The starting design was a helical minibinder of 91 residues, set against an anti-sigma factor antagonist from Micromonosporaceae.

Target sequence: MDNAIRTTVADDGTVTVTVLGEIDYSRADDVAQSIRDALIDWSATLVRVDLRDASFIDSTGLGALIEGYRDVTERGGQFLVVNPTESFRRVLDVTGLAGFFGLISSSAGGAIDEARPERTSATGA

Starting binder sequence: SAINILRSILSVVEKLRENGGDDPEDNFILMQRLLTPFPAYLRDSSSGSSAISPDDVMDLYVNFYRAKKNPGGSTDDLEKVVRKKIKKVQR

Modelled complex:
Amino acid sequence: MDNAIRTTVADDGTVTVTVLGEIDYSRADDVAQSIRDALIDWSATLVRVDLRDASFIDSTGLGALIEGYRDVTERGGQFLVVNPTESFRRVLDVTGLAGFFGLISSSAGGAIDEARPERTSATGA
Amino acid sequence: SAINILRSILSVVEKLRENGGDDPEDNFILMQRLLTPFPAYLRDSSSGSSAISPDDVMDLYVNFYRAKKNPGGSTDDLEKVVRKKIKKVQR
């Protein structure tokens, strides 16, 4: 699998930026640019960065994701990171950024762990 | 410790300014290596006191990234951020 960034647009207007391979010093700009392009070219209101196929993310990659987060939220959109590696997830947890990126990590996960297909109408205790 | 890492980053940023970009890629790689363990030191140094907020982390890492994109223009902003964070940690 080569190092690539792929953008897909869903029917609901969600733009998913999928990162394949390593996100290192030389590739971080491509990630930030792809997120900005989603806002400009597709007018996205929800940008998802899918890290399932990303093998490594360093401190420069984190910086690029933060820039993307700020670009999206400044325009009133939503920014999500999905499928991070365990090591990257740990970085997000210890820095307090996991919630900013929409990750489900809480000890109170009952309210957040619900499947997205259906909203809770009677969540009782 | 977190402050030692921040001081090391400051030293590298000062070299970037002094050298005028002699070999800025090597200096950014060094800063990257310093920033990689930094989150773990935040967790380890917490004795119930959190001098560095999530916003502070975002400022540090995004300004590092921006300095990589525009080494000549953004290095001053990175230095200011790092100096500010050192002061917060020193209390």

The binder's third helix made most of the contacts. Its M58 lay among target I66, Y69, L97 and F100, its Y61 rested against target S59 and L62, and its Y65 spanned the target helices carrying A28 and G63. Binder D59 and R66 formed salt bridges with target R70 and E67, respectively. From the second helix, Q32 hydrogen-bonded to target D58, while P39 and R43 met the stretch from target V91 to T95. All structures and binding changes described here came from computation, and none was observed in an experiment.

The first variant, Y61F+R66P, was predicted to weaken binding severely. Binder Y61 had touched target S59 and L62, and R66 had paired with target E67, but the variant could not be placed reliably. Proline removes the charge and tends to disrupt a helix, although this pair could not apportion the blame.

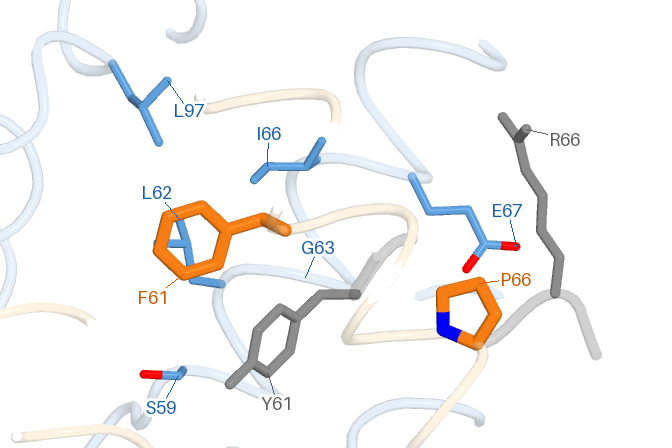
Y61F+R66P near target S59, L62, I66 and E67, with old side chains in gray, new ones in orange and target residues in blue. Here and below, any dashes link polar atoms that lie close in one sampled model; some don't hold up in repeat predictions, and the text doesn't count them.

Y61F alone was also predicted to be very harmful, again leaving the binding mode uncertain. Losing the hydroxyl was therefore enough, without the proline. The tyrosine's contacts with target S59 and L62 included no hydrogen bond, so they did not reveal why it mattered.

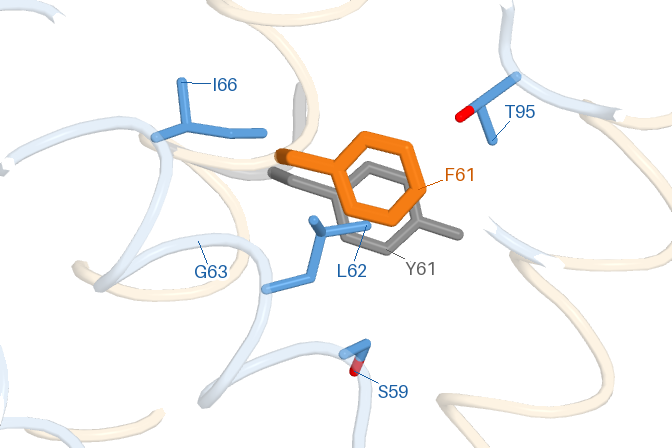
Y61F beside target S59, L62, G63 and I66.

With P39Y, the modelled interface deteriorated sharply. The compact proline had fitted against target V91 and T95, and no convincing arrangement emerged for the tyrosine. A large aromatic ring probably needed more room than this spot offered.

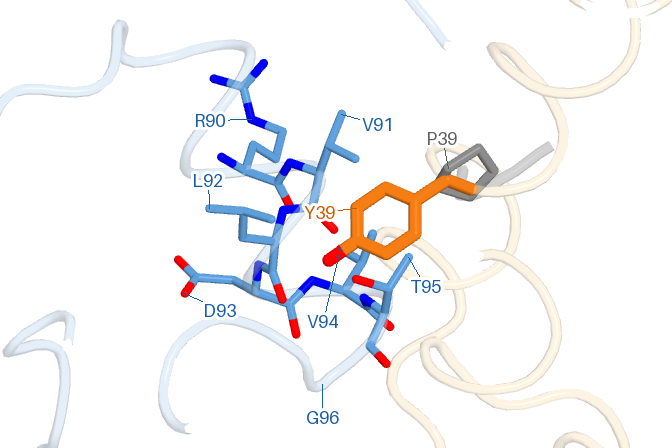
P39Y laid onto the earlier design's pose, by target V91, V94 and T95.

Y61V was predicted to weaken binding greatly, and the binder found no dependable position. A short, branched valine would struggle to reach target S59 and L62 as the ring had. Since phenylalanine had fared badly too, hydrophobicity alone seemed insufficient here.

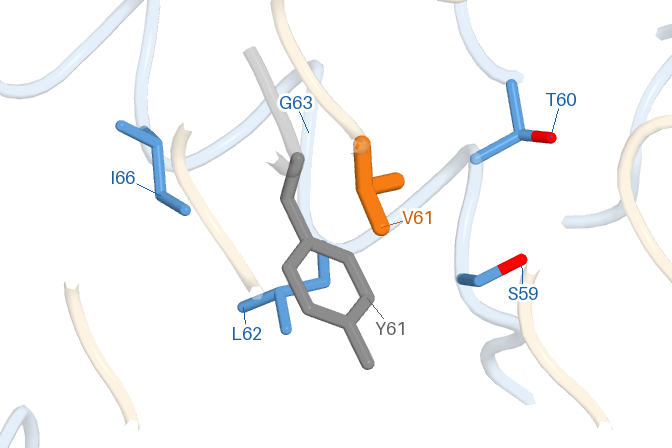
Y61V laid onto the earlier design's pose, near target S59, L62 and I66.

Q32L+Y65Q was predicted to do serious harm, and its placement was unresolved. Leucine could not reproduce the hydrogen bond from binder Q32 to target D58. Glutamine gave up the broad ring with which Y65 had covered target A28, A32, T60, G63, A64 and E67 while hydrogen-bonding to D29. Either loss might have been responsible.

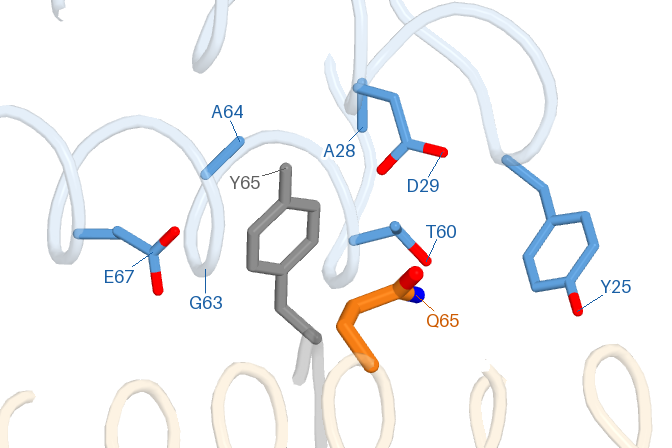
Y65Q laid onto the earlier design's pose, among target A28, D29, T60, G63 and E67.

Q32N improved the modelled interface, and this variant became the incumbent. Asparagine kept the hydrogen bond to target D58 and added bonds to target S59, including its backbone. An amide shorter by one methylene apparently suited the polar groups where the target's loop enters a helix.

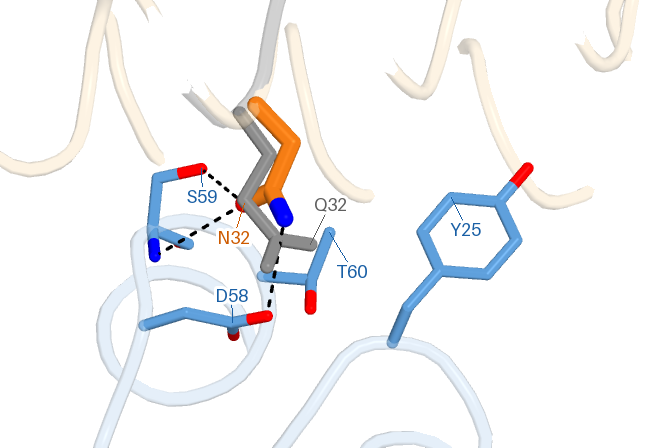
Q32N with target Y25, D58, S59 and T60.

Built on that incumbent, E14R+F64Y was predicted to be strongly harmful. Binder position 14 had no lasting target contact with either side chain. F64 had touched target S59 and T60, whereas tyrosine retained only T60. Elsewhere, binder Y61 gained target I66, but P54 lost target G96 and V62 lost target E67. The binder may have shifted, though neither mutation was isolated.

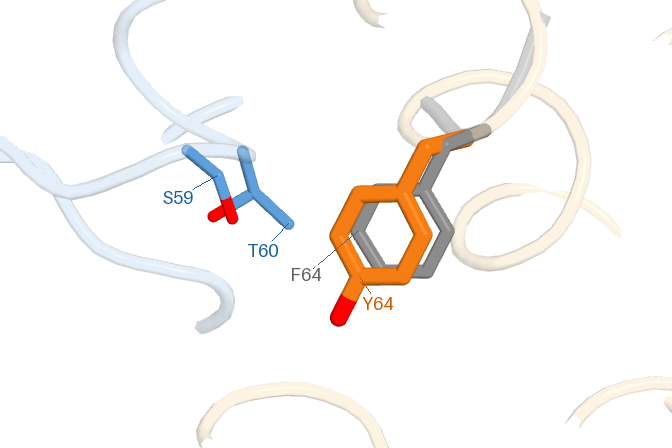
F64Y next to target S59 and T60.

The modelled interface deteriorated with E25Y+V62I. Binder residue 25 lay against the target's own Y25 before and after, and isoleucine at 62 met target I66 and E67 just as valine had. The extra bulk reached no new partners, and the contacts left the decline unexplained.

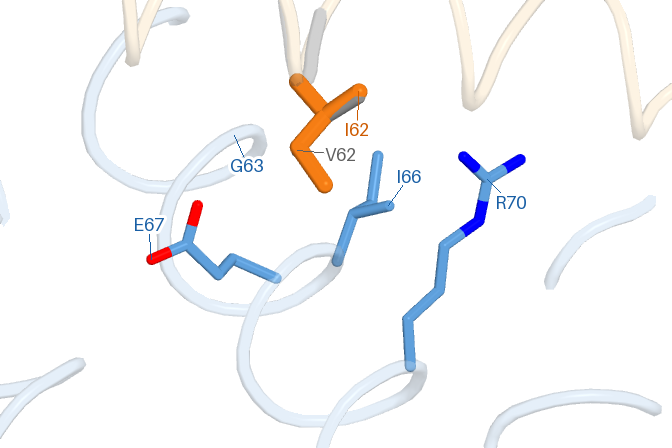
V62I facing target G63, I66, E67 and R70.

F38M was predicted to weaken binding. Neither side chain made a persistent contact with the target, so the effect was presumably indirect. The rigid ring may have supported the binder's second helix better than a flexible methionine.

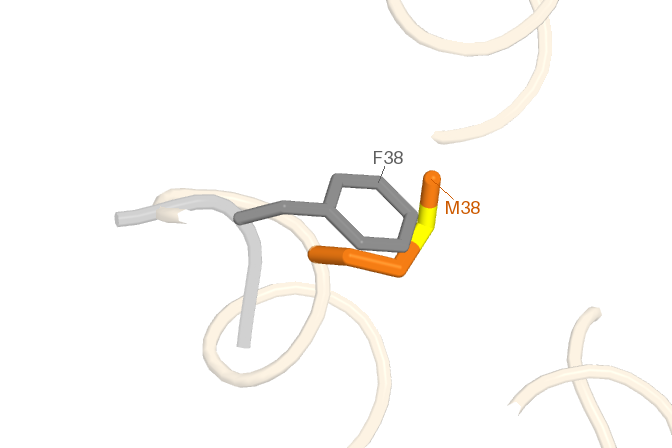
F38M, with no target residue near enough to be drawn.

R66K was predicted to be harmless but no help, and was not kept. Arginine had formed a salt bridge with target E67 while sitting near the like charge of target R70; lysine only grazed E67. Binder N32 also gained contact with target Y25, and K69 lost target D29. The lost attraction and the relieved repulsion may have roughly cancelled.

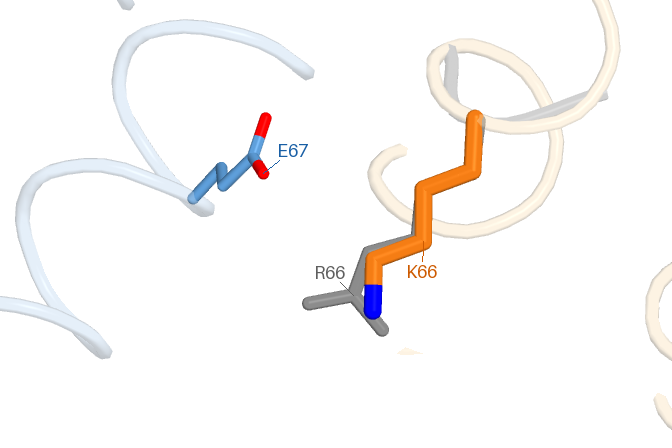
R66K beside target E67.

V62Y was predicted to strengthen binding and joined Q32N in the incumbent. Tyrosine preserved valine's contacts with target I66 and E67 and extended to R70, which isoleucine had not reached. A flat ring can lie along the aliphatic stems of charged residues while leaving its hydroxyl exposed, a plausible source of the gain. Binder I29 and T36 also picked up target Y25 and D58, respectively, although R43 came near the positive charge of target R90.

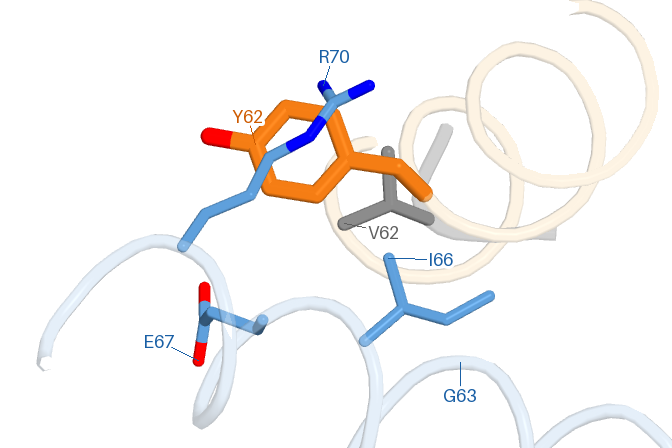
V62Y alongside target G63, I66, E67 and R70.

With L42E+Y61F, the modelled interface deteriorated greatly. Binder L42 had brushed target V94 and T95, and glutamate brushed only V94. F61 still met target S59 and L62, but binder K68 lost its hydrogen bond to the backbone of target Y25. Easing the repulsion between binder R43 and target R90 evidently did not compensate.

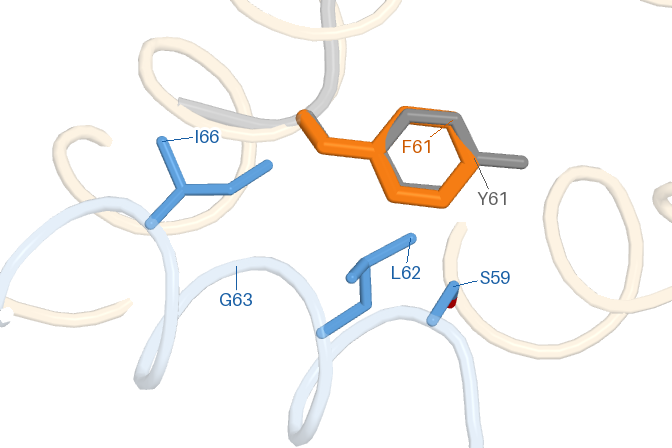
Y61F, from the paired variant, with target S59, L62, G63 and I66.

Y61F by itself, now on the Q32N+V62Y incumbent, was again predicted to be very harmful. The ring kept target S59 and L62, yet binder I29 lost target Y25, and T36 lost both target D58 and a hydrogen bond to the S59 backbone. The hydroxyl might help seat the second helix, but that remained an inference.

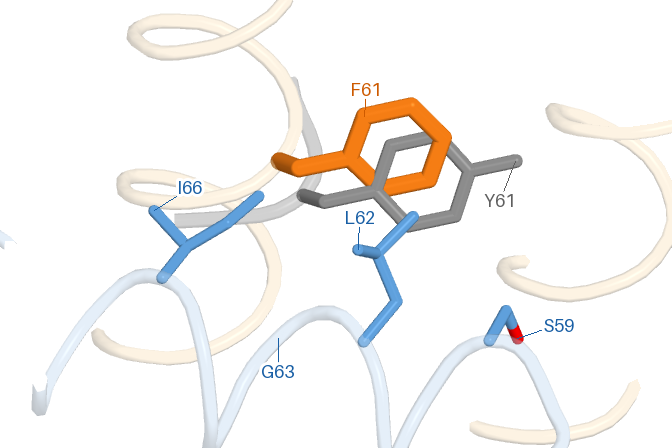
Y61F against target S59, L62, G63 and I66.

R91N left the modelled interface essentially as good as before, and the incumbent stood. Neither residue at the binder's C-terminus engaged the target steadily. Binder R43 no longer lay close to target R90, with no evident benefit.

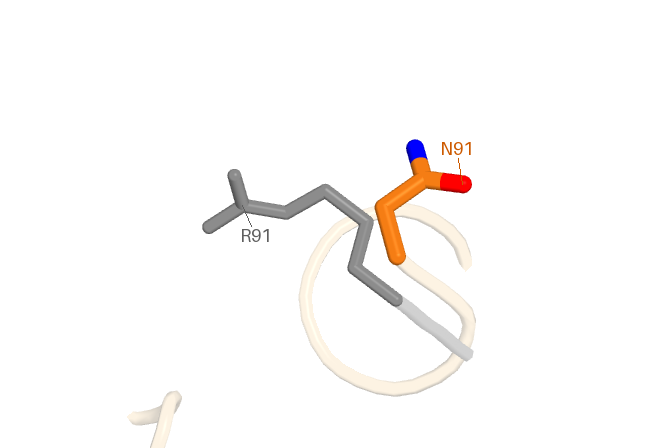
R91N, with no target residue within drawing range.

L42E+R43E was predicted to weaken binding. Binder L42 had lightly touched target V94 and T95, and R43 had leaned on V94 near R90; neither glutamate held a contact. Binder P39 also came away from target V91 and T95, and I29 from target Y25. Adjacent carboxylates were probably a poor match for this largely nonpolar patch.

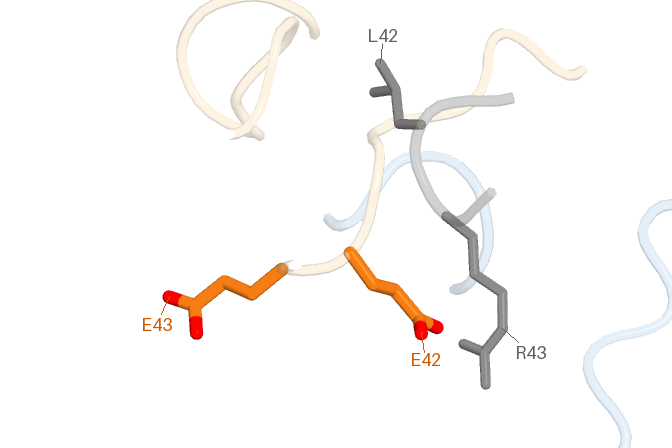
L42E+R43E, with the old binder laid onto the new pose and no target residue close enough to be drawn.

Y41A+R43E was predicted to be helpful, and both mutations entered the incumbent. Position 41 had no stable target contact before or after. E43 kept the contact with target V94 and removed the like-charge pairing with R90. Binder L35, L42 and Y61 gained target S59, T95 and I66, respectively, while N32 and T36 gave up some bonding to S59 and T36 left D58. Charge relief was a reasonable explanation, but the alanine could equally have let the helix settle.

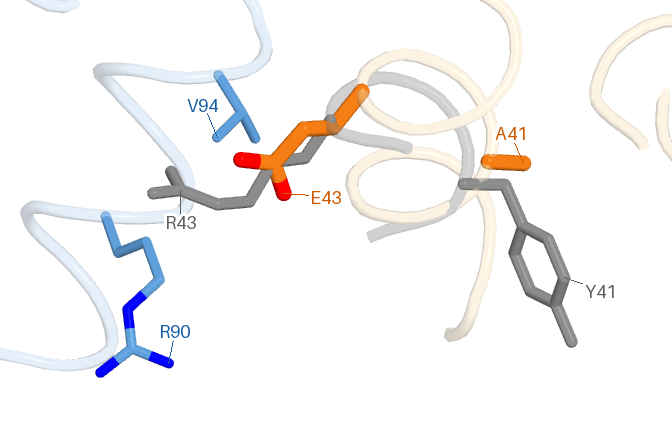
Y41A+R43E with target R90 and V94.

P39V, made on this new incumbent, caused the modelled interface to deteriorate. Valine retained target V91 and T95 and added V94, and binder T36 gained hydrogen bonds to target S59. However, binder L42, V57 and Y61 lost target T95, L97 and I66, respectively. As with tyrosine, replacing the proline seemed to disturb the wider fit.

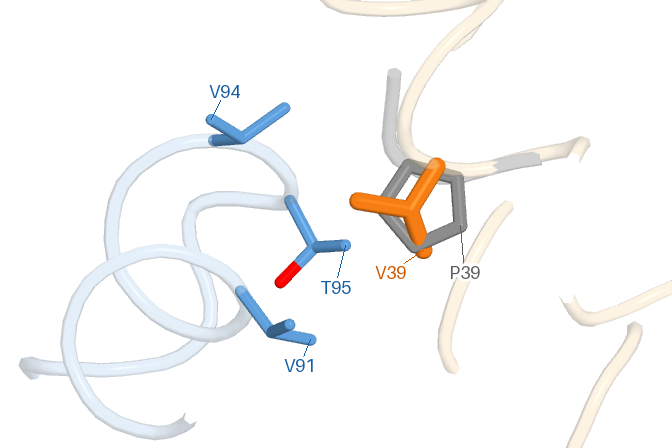
P39V against target V91, V94 and T95.

L42E alone was predicted to weaken binding drastically. Leucine had rested against target T95, whereas glutamate made no lasting contact. Binder P39 lost target V91 and T95 and N32 lost target Y25, despite new contacts around target D58 and S59. The cost of shielding a charge from water likely pushed this part of the helix away.

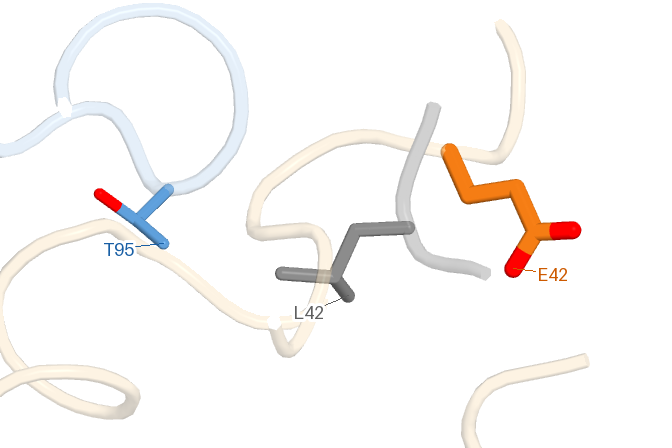
L42E near target T95.

D77N was predicted to be neutral and was not adopted. This position in the binder's fourth helix had no steady target partner as either acid or amide. Binder Y65 lost some packing with target D29, at no apparent cost.

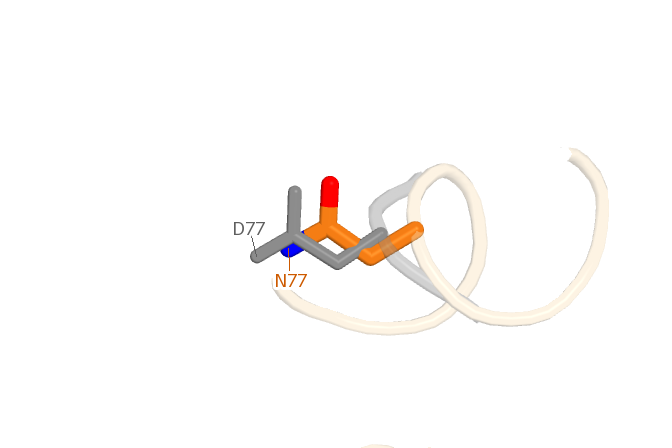
D77N, with no target residue close enough to show.

The best design overall was Q32N+Y41A+R43E+V62Y. It had a confidently modelled interface and was predicted to bind far better than the start.

Final binder sequence: SAINILRSILSVVEKLRENGGDDPEDNFILMNRLLTPFPAALEDSSSGSSAISPDDVMDLYYNFYRAKKNPGGSTDDLEKVVRKKIKKVQR

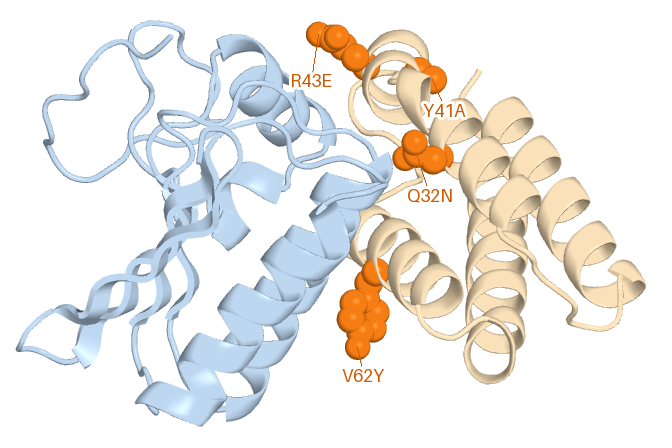
The whole final complex, with the target in pale blue, the binder in pale orange and the side chains that differ from the start as orange spheres.

Taken together, the predictions favored a binder that covered the target's helical face with aromatic and nonpolar side chains. Binder position 61 needed tyrosine, against target S59, L62 and I66, and position 62 did best with a tyrosine reaching across target I66, E67 and R70. M58 in the hydrophobic patch around target L97 and F100, Y65 over target G63 and A64, and the salt bridge from D59 to target R70 all persisted, although none was tested alone.

On the second helix, the predictions favored a short amide at 32, which in the final model hydrogen-bonded to target D58, S59 and T60. They also favored proline at 39 and leucine at 42, by target V91 and T95. Glutamate at 43 helped in combination with alanine at 41, while lysine at 66 and asparagine at 77 or 91 made little difference. The changes to avoid were phenylalanine or valine at 61, tyrosine or valine at 39, an acid at 42, and methionine in place of F38, even though that ring made no steady contact with the target.